Editing a minibinder against BamE

The starting design is a helical minibinder of 94 residues, modelled against the outer membrane protein assembly factor BamE from Bacteroidota. All structures and binding effects here come from computation, not measurement.

Target sequence: MRFKLFLGLLGVLLLQACETAPKLDNFDSEAWKADRRACQGQREMLVASLYKQRERLKGLNQGQIQLLLGKPDKQRLYERNQKFYYYYLKQGDHCQEAPAEKKMEAEKMLQIRISAVDMAVELSFPKEYNK

Starting design: SYRYRDFYYYYRRGNRRELRRELRRLAREVLRRFHRRIDEEIEKFLEDLLEDMLEVLDVMKDKINSPEDFDRVVDRQLDAFVRRYREFERYRRD

A model of the two together, with the target as the first chain:
């Protein structure tokens, strides 16, 4: 146990200089991240590719998700030290200068549930992408 | 090598009860390096995180195709488990 953890830690230290998320096919991660809150329309053009590859995000930790998708547009604590990351997918009222924050439209966002052991375990897309 | 060999065997065969038993034993071994006794609060902490560890292994079934893959995922989970335990312990002291 301890020896394996020590070797794993050493390997992590070597990878820290080169830490990366997995690369997704035909997915421009930089364009996604630059399109904060989906207000430039770029995420909408990228979401089909992300949806097709959504299973590849399972098992990624918070840092890897953020390397791939950027800082979540919103996050919420969930029971037993879990959390949700939310990403807007389309332009909308939230892009206004004084966005309405009265209601969070989770049904219109990508939702990622992150377990208490810091690994993504569930991704939920709005129903219009289930095809 | 495969220090979790029995665990991986149970995992591949779908022996969830046996896998849970072995993962619980492993997590207890980790906790005993911090405390000589595991009280009720620590036991509850362990059982909650054990369920999270099992869930991760379930959702990653298509990505865990070797004992080495399994060891890597479990080692990462144990790393996170220790971090969560340190936060839990700090909170208990307050």
């Amino acid at each position: 146990m301890r020896f394996k953890l020590f070797l794993g830690l050493l390997g992590v230290l070597l990878l820290q200089a080169c830490e990366t998320a997995p690369k997704l096919d035909n997915f421009d991660s930089e364009a996604w991240k630059a399109d904060r809150r989906a207000c430039q329309g770029q995420r909408e053009m990228l979401v089909a590719s992300l949806y097709k590859q959504r299973e590849r995000l399972k098992g990624l930790n918070q840092g890897q998700i953020q390397l791939l998708l950027g800082k979540p547009d919103k996050q919420r604590l969930y029971e037993r030290n879990q959390k949700f990351y939310y990403y807007y997918l389309k332009q909308g009222d939230h892009c206004q200068e004084a966005p309405a924050e009265k209601k969070m439209e989770a049904e219109k966002m990508l939702q990622i549930r992150i377990s208490a052991v810091d690994m993504a375990v569930e991704l939920s897309f709005p129903k219009e992408y289930n095809k | 090598s495969y220090r979790y060999r029995d665990f991986y065997y149970y995992y591949r065969r779908g022996n969830r009860r046996e896998l849970r038993r072995e993962l619980r034993r492993l997590a207890r071994e980790v906790l005993r390096r911090f405390h000589r006794r595991i009280d009720e609060e620590i036991e509850k902490f362990l059982e909650d995180l054990l369920e999270d560890m099992l869930e991760v292994l379930d959702v990653m079934k298509d990505k865990i195709n070797s004992p080495e893959d399994f060891d890597r995922v479990v080692d990462r989970q144990l790393d996170a488990f220790v971090r969560r335990y340190r936060e839990f312990e700090r909170y208990r002291r307050d």

The binder's third and fourth helices lie over the target's Ala116, Val117, Met119 and Val121. Binder Asp52 and Glu55 form salt bridges with target Arg80 and Arg113, respectively, while binder Lys63 and Arg84 hydrogen-bond to the target's backbone. Every edit is to the binder, and each trial is compared with the running best, initially this design.

How does Ala80→Ile affect recognition of the target? Ala80, in helix 4, rests on target Val117.

Result: Predicted recognition suffers greatly, and no reliable pose emerges. A branched side chain probably needs more room than this spot offers.

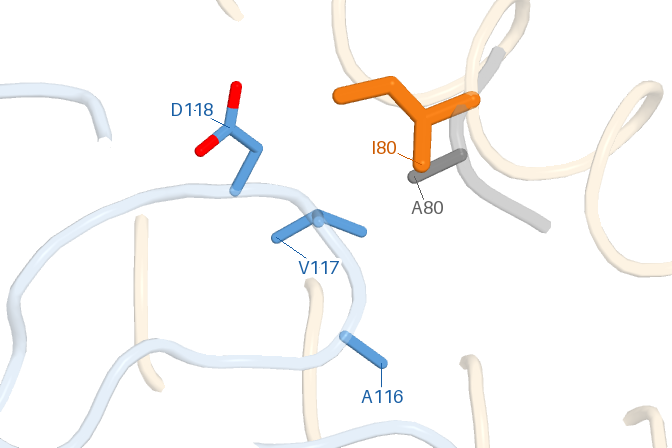
Ala80→Ile near target Ala116, Val117 and Asp118, with the old side chain gray, the new one orange and target residues blue. Throughout, dashed lines are the polar contacts of just the one model drawn; the text counts only contacts that most of the models share.

How would you characterise the binding outcome of Gln77→Met? Gln77, in helix 4, lies against target Met119.

Result: Predicted binding improves, making this the running best. Met77 keeps the contact, and in a shifted pose binder Arg84 gains a salt bridge to target Asp118. A flexible nonpolar chain likely suits the neighbouring methionine better than an amide does.

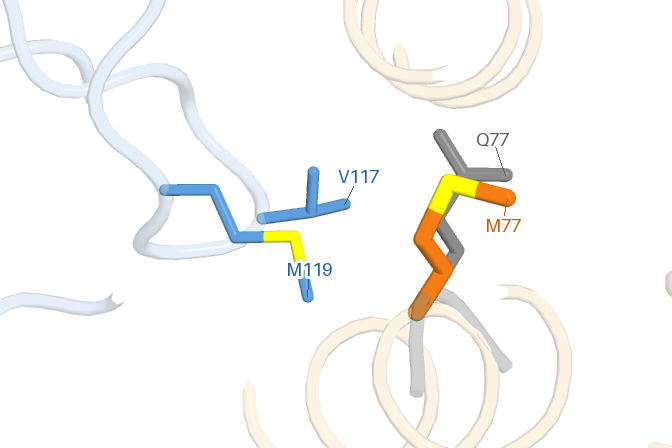
Gln77→Met beside target Val117 and Met119.

Is binding lower or higher after Asp52→Thr + Met53→Phe + Met60→Ile + Arg83→Tyr? In helix 3, Asp52 meets target Arg80 and Ala116, Met53 grazes Val117 and Met60 touches Gly59. Binder Arg83 pairs with target Asp118.

Result: Neither; predicted binding is essentially the same, and the edits are dropped. Thr52 and Phe53 contact target Val117 and Ile60 reaches Lys58, but the salt bridges to target Arg80 and Asp118 disappear. New packing may offset the lost charge pairing.

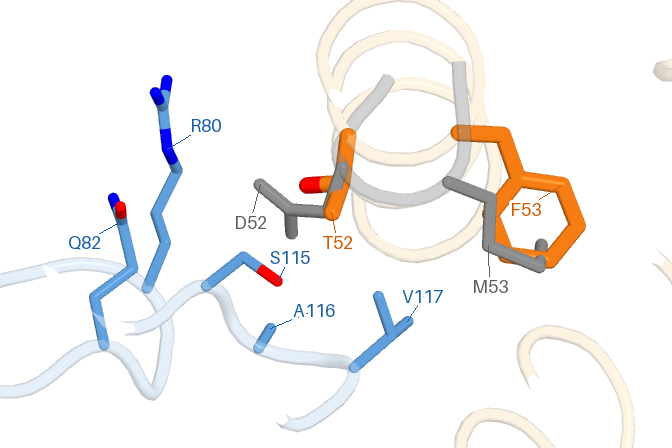
Asp52→Thr + Met53→Phe near target Arg80, Ala116 and Val117.

True or false: Leu49→Trp + Asp52→Arg + Val56→Ile + Arg83→His would favor binding? Leu49 and Val56 sit on target Ala116 and Met119, while Asp52 and Arg83 pair with target Arg80 and Asp118.

Result: False; predicted binding is far worse, with no dependable placement. Arg52 would put positive charge near target Arg80, and tryptophan could crowd Ala116, though neither effect is isolated.

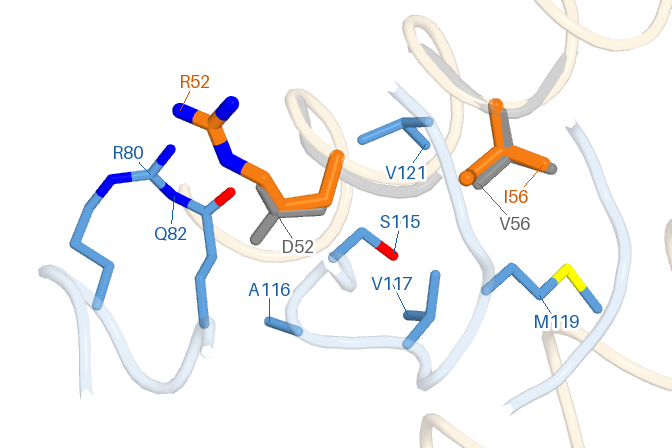
Asp52→Arg + Val56→Ile, laid onto the earlier pose, near target Arg80, Ala116 and Met119.

Is Glu55→Gln + Arg76→Glu + Met77→Ala a gain-of-affinity combination? Glu55 pairs with target Arg113 and touches Val121; Arg76 and Met77 both lean on target Met119.

Result: No, predicted affinity falls sharply and the pose is uncertain. Removing the charge that faces Arg113 and shrinking a side chain against Met119 are both plausible costs.

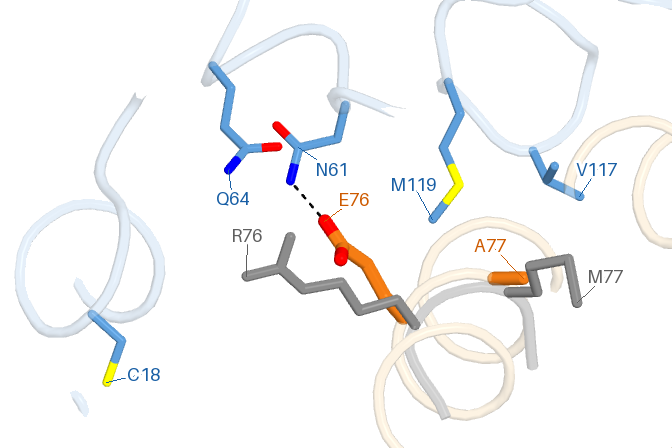
Arg76→Glu + Met77→Ala near target Asn61, Val117 and Met119.

What happens to recognition with Asp52→Glu + Val73→Phe + Met77→Leu + Arg84→Leu? Asp52 pairs with target Arg80, Val73 brushes Met119 and Met77 presses against it. Arg84 bonds to target Asp118 and the backbone of Asn81 and Ala116.

Result: Predicted recognition is much poorer. Glu52 retains the salt bridge, Phe73 and Leu77 contact target Met119, and Leu77 and Leu84 contact Val117. Leucine cannot make Arg84's polar bonds, which may outweigh the added packing.

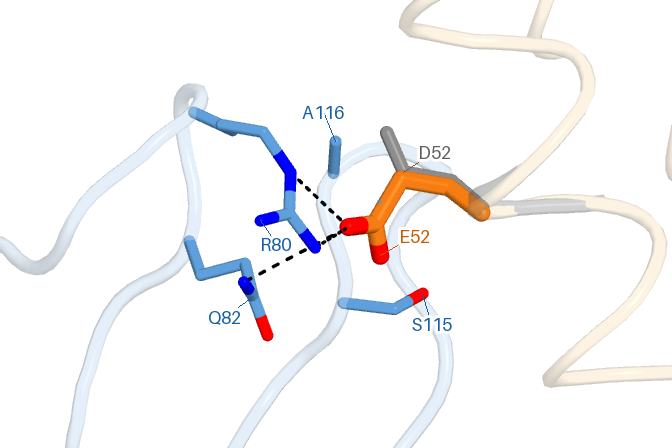
Asp52→Glu near target Arg80, Gln82 and Ala116, with the old binder laid onto the new pose.

What is the binding outcome of Val30→Ile + Asp52→Ala + Arg86→Leu? Asp52 meets target Arg80 and Ala116; the other two have no lasting target contact.

Result: Predicted binding improves, and all three edits enter the running best. Ala52 settles against target Ala116 and Val117, while Ile30 and Leu86 stay clear. The gain comes despite losing the salt bridges from Asp52 and Arg84. A small nonpolar side chain may fit more closely, although the other edits could contribute.

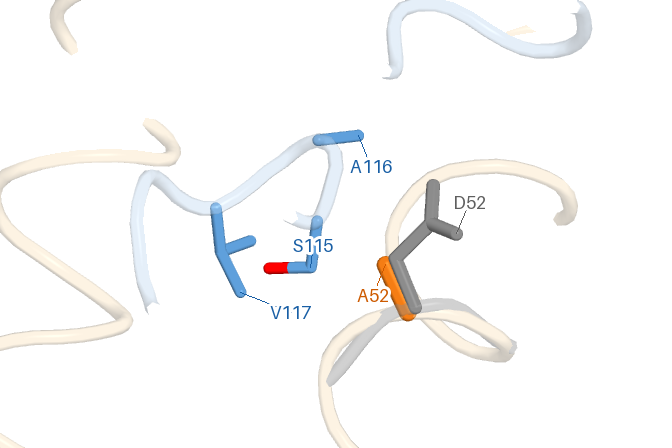
Asp52→Ala beside target Ser115, Ala116 and Val117, with the old binder laid onto the new pose.

Does binding go down or up after Arg3→Val + Ala52→Asn + Glu55→Tyr? Arg3, in helix 1, touches target Phe3; Ala52 covers Ala116 and Val117; Glu55 pairs with Arg113.

Result: Far down, by prediction. Val3 touches target Met1, Asn52 loses Val117, and Tyr55 lies against Arg113 and Val121. Tyrosine hydrogen-bonds to the arginine but lacks a countercharge, a likely part of the loss.

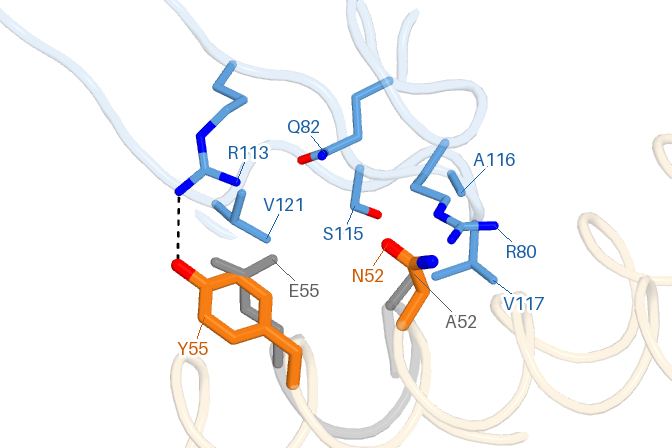
Ala52→Asn + Glu55→Tyr near target Arg113, Ala116, Val117 and Val121.

True or false: Arg3→Tyr + Leu26→Gln + Glu55→Ile + Ala80→Ile would favor binding? Arg3, Glu55 and Ala80 meet target Phe3, Arg113 and Val117, respectively; Leu26 has no regular partner on the target.

Result: False; binding is predicted to suffer heavily, and no clear pose forms. Ala80→Ile was damaging alone, and Ile55 cannot pair with Arg113.

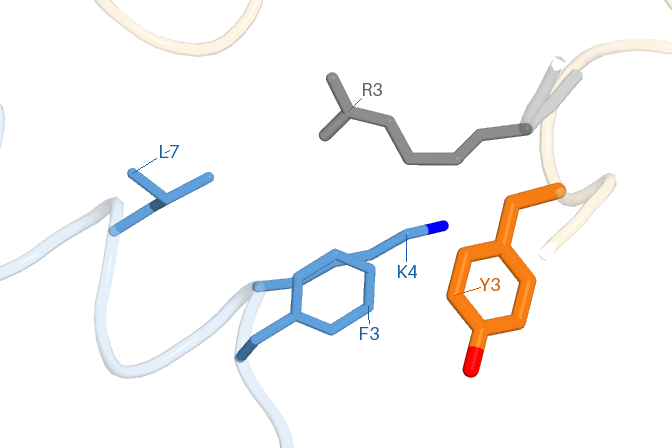
Arg3→Tyr, laid onto the earlier pose, near target Phe3, Lys4 and Leu7.

Is Glu55→Gln a gain-of-affinity substitution? Glu55 forms a salt bridge with target Arg113 and rests on Val121.

Result: No, it reduces predicted affinity. Gln55 still touches Val121 and hydrogen-bonds to Arg113 in a shifted pose. Because glutamine is nearly glutamate's shape, this single edit suggests that the charge itself matters.

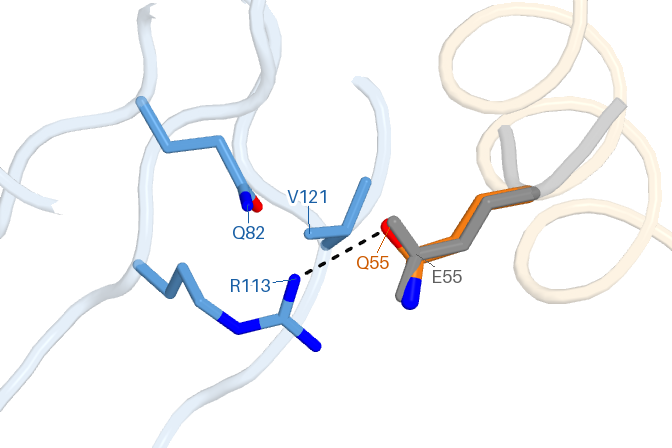
Glu55→Gln beside target Gln82, Arg113 and Val121.

Could you explain the effect of Phe34→Ile + Ala52→Gln + Asp79→Arg on recognition? Ala52 sits on target Ala116 and Val117; Phe34 and Asp79 make no consistent target contact.

Result: Predicted recognition suffers. Gln52 hydrogen-bonds to the backbone of target Arg80 and Ala116 but leaves Val117, and Arg79 reaches target Leu13. The new bonds may not repay the loss of alanine's compact fit.

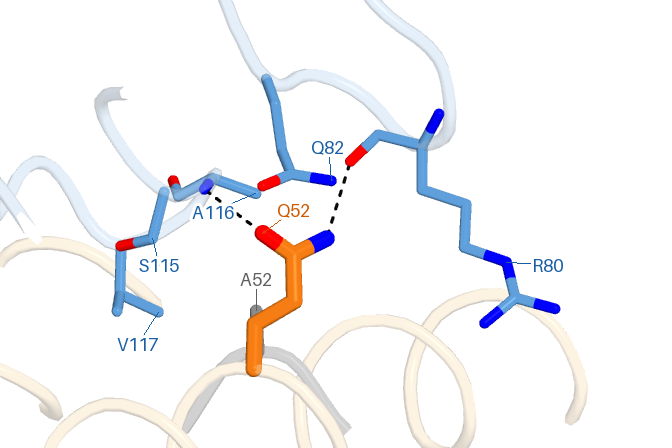
Ala52→Gln near target Arg80, Ala116 and Val117.

How does binding fare with Phe34→Tyr + Ala52→Arg + Met60→Phe + Asp79→Glu? Ala52 contacts target Ala116 and Val117, and Met60 contacts Gly59; the others lack stable target contacts.

Result: Predicted binding is severely impaired, with no trustworthy pose. Arg52 again appears in a large loss, perhaps through crowding or repulsion from target Arg80. A rigid ring at 60 could also fit poorly.

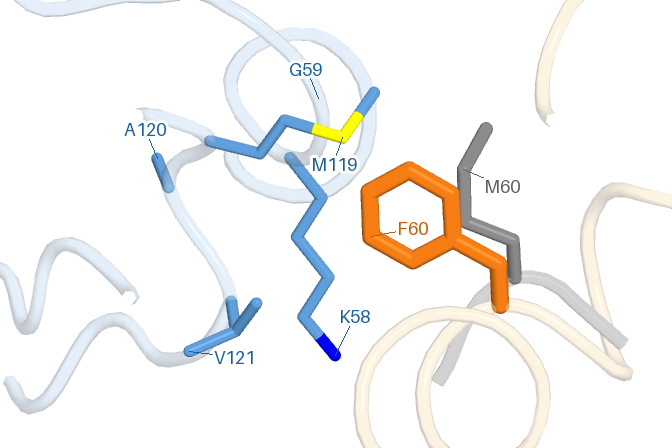
Met60→Phe near target Lys58, Gly59 and Met119.

Is binding lower or higher after Leu49→Met? Leu49, in helix 3, lies on target Ala116.

Result: Neither; the prediction is essentially unchanged, so the running best stands. Met49 keeps the contact as the pose shifts, suggesting that either nonpolar chain serves.

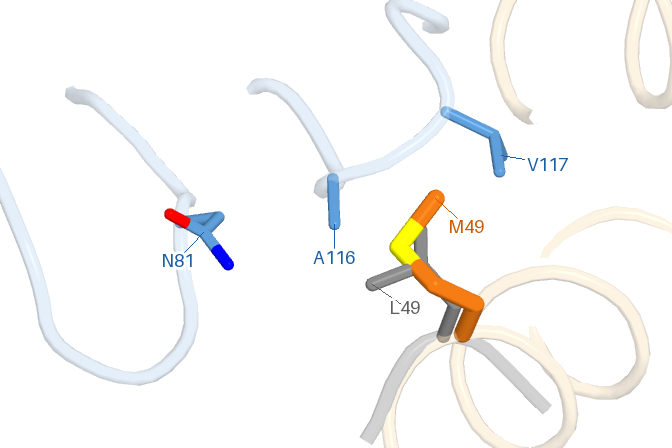
Leu49→Met near target Asn81, Ala116 and Val117.

True or false: Tyr4→Asp + Ala52→Phe + Val59→Phe would favor binding? Ala52 meets target Ala116 and Val117, Val59 meets Val121, and Tyr4 holds no steady contact.

Result: False; predicted binding drops steeply and the binder cannot be placed reliably. Two rings replacing small side chains probably overfill the face of helix 3.

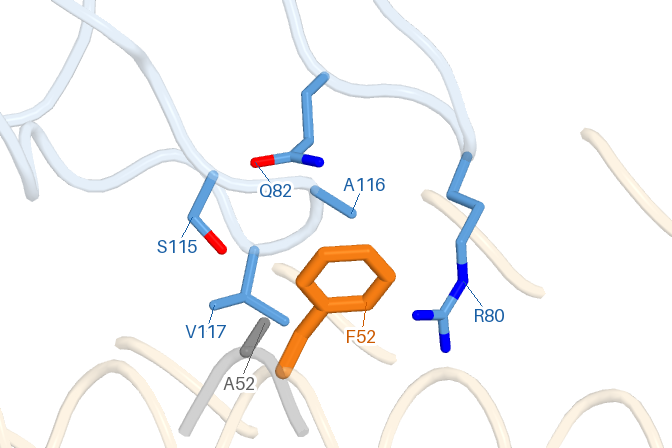
Ala52→Phe near target Arg80, Ala116 and Val117.

Does Arg3→Ser bring a gain in affinity? Arg3 lies against target Phe3.

Result: No, predicted affinity is about the same, and the edit is set aside. Ser3 only skims target Met1, so the arginine's contact appears dispensable.

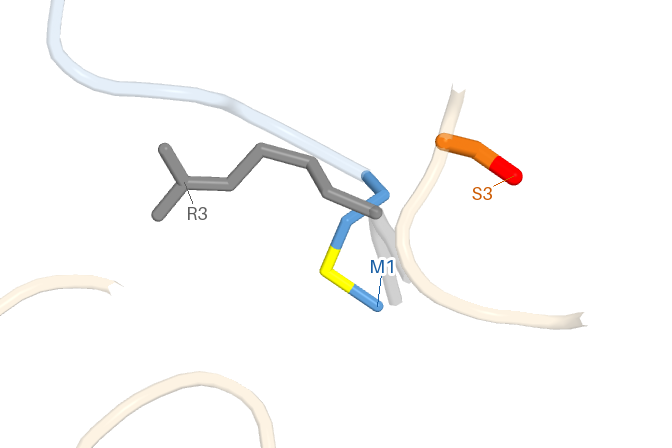
Arg3→Ser near target Met1, with the old binder laid onto the new pose.

How is recognition affected by Glu47→Asp + Leu49→Met + Asp69→Glu + Arg76→Glu? Leu49 touches target Ala116. Arg76 lies on target Met119 and hydrogen-bonds to Gln64 and the Gly59 backbone. The other two have no persistent target contact.

Result: Predicted recognition improves, and all four edits join the running best. Met49 keeps Ala116; Glu76 keeps Met119 and bonds to target Asn61, though it nears the like-charged Glu19. In the shifted pose, binder Asp48 and Val59 reach target Arg80 and Lys58, and Arg84 regains Asp118. Met49 alone was neutral and Glu76 earlier accompanied a large loss, so the gain may depend on the combination.

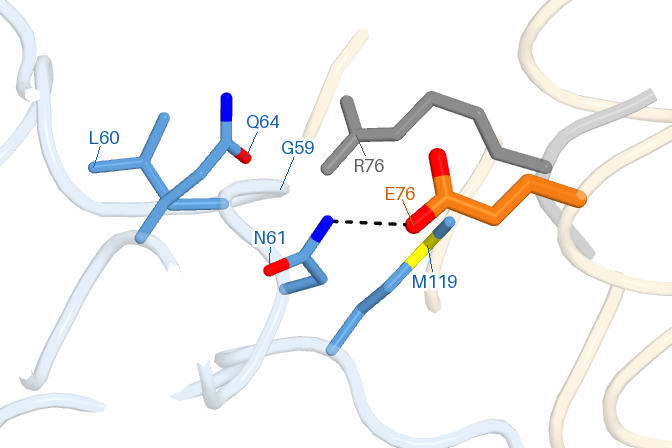
Arg76→Glu near target Gly59, Asn61, Gln64 and Met119.

How would you describe binding after Glu29→Lys + Ile30→Gln + Arg84→Met? In helix 2, Glu29 and Ile30 graze target Arg2 and Phe3. Arg84 touches target Asn81 and bonds to Asp118 and the Ala116 backbone.

Result: Predicted binding is impaired. Lys29 and Gln30 lose their light contacts, Met84 keeps only the packing on Asn81, and binder Glu76 releases target Asn61. Methionine offers length without arginine's polar tip, a likely cost.

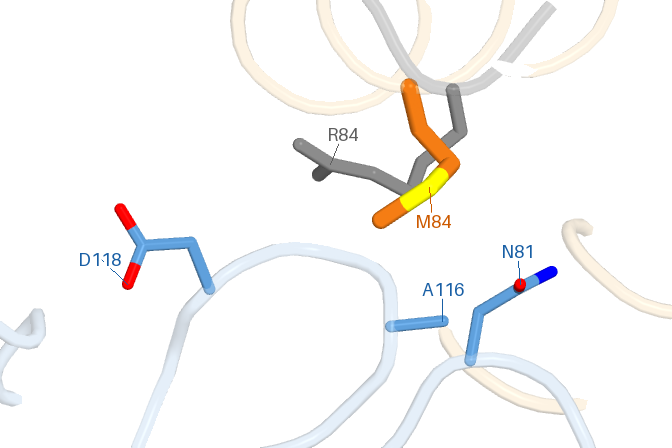
Arg84→Met beside target Asn81, Ala116 and Asp118.

Is binding weaker or stronger after Met49→Ile + Val59→Ile + Met60→Arg + Arg84→Gln? Met49 touches target Ala116, Val59 touches Lys58 and Val121, and Met60 touches Gly59. Arg84 bonds to target Ala116 and Asp118.

Result: Predicted binding is much weaker. The isoleucines keep the old contacts, Arg60 bonds to the target's Gly59 backbone, and Gln84 hydrogen-bonds to Ala116 and Asp118. However, the salt bridge from position 84 is gone, and binder Lys63 loses target Glu55 and Arg56. These losses may matter, but the contacts do not fully explain so large a drop.

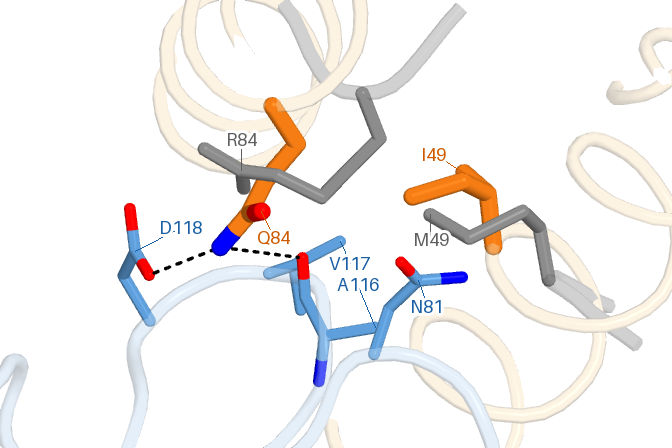
Arg84→Gln + Met49→Ile near target Asn81, Ala116, Val117 and Asp118.

True or false: Phe34→Trp + Val56→Phe + Val59→Glu + Asp79→Val would favor binding? Phe34 now touches target Phe3, Val56 touches Met119, and Val59 touches Lys58 and Val121. Asp79 has no lasting contact.

Result: False; it strongly disfavors predicted binding. Trp34 leaves Phe3, while Phe56 spreads over target Val117, Met119 and Val121. Glu59 takes over target Arg113, binder Glu55 switches to target Arg80, and Met49 loses Ala116. Added bulk and a competing acid may pull helix 3 out of register.

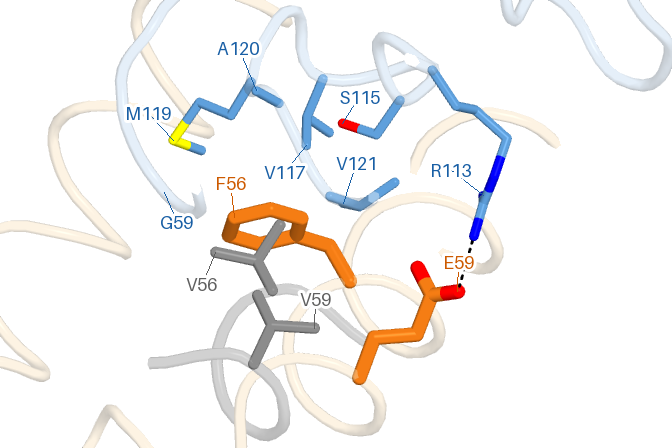
Val56→Phe + Val59→Glu near target Arg113, Val117, Met119 and Val121.

The best design overall carries Val30→Ile + Glu47→Asp + Leu49→Met + Asp52→Ala + Asp69→Glu + Arg76→Glu + Gln77→Met + Arg86→Leu. It is predicted to bind far better than the start, with a confidently modelled interface.

Final design: SYRYRDFYYYYRRGNRRELRRELRRLAREILRRFHRRIDEEIEKFLDDMLEAMLEVLDVMKDKINSPEEFDRVVDEMLDAFVRRYLEFERYRRD

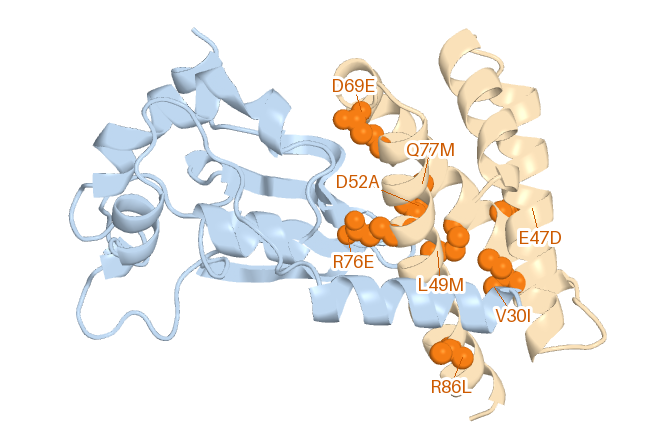
The whole final complex, with the target pale blue, the binder pale orange and side chains that differ from the start as orange spheres.

For this target, the predictions favor a close nonpolar fit over Ala116, Val117, Met119 and Val121. On the binder, that means methionine at 77, leucine or methionine at 49, valine at 56 and 59, and alanine at 52 and 80. Around this core, they favor binder Glu55 facing target Arg113, Arg83 and Arg84 facing Asp118, and Lys63 reaching the target's backbone. Binder Glu76 can bond to target Asn61, while position 3 appears to matter little.

The predictions disfavor isoleucine at 80 and loss of the charge at 55, each shown by a single edit. Combined edits also argue against long or bulky side chains at 52, aromatic rings at 56 and 59, and uncharged replacements for Arg84.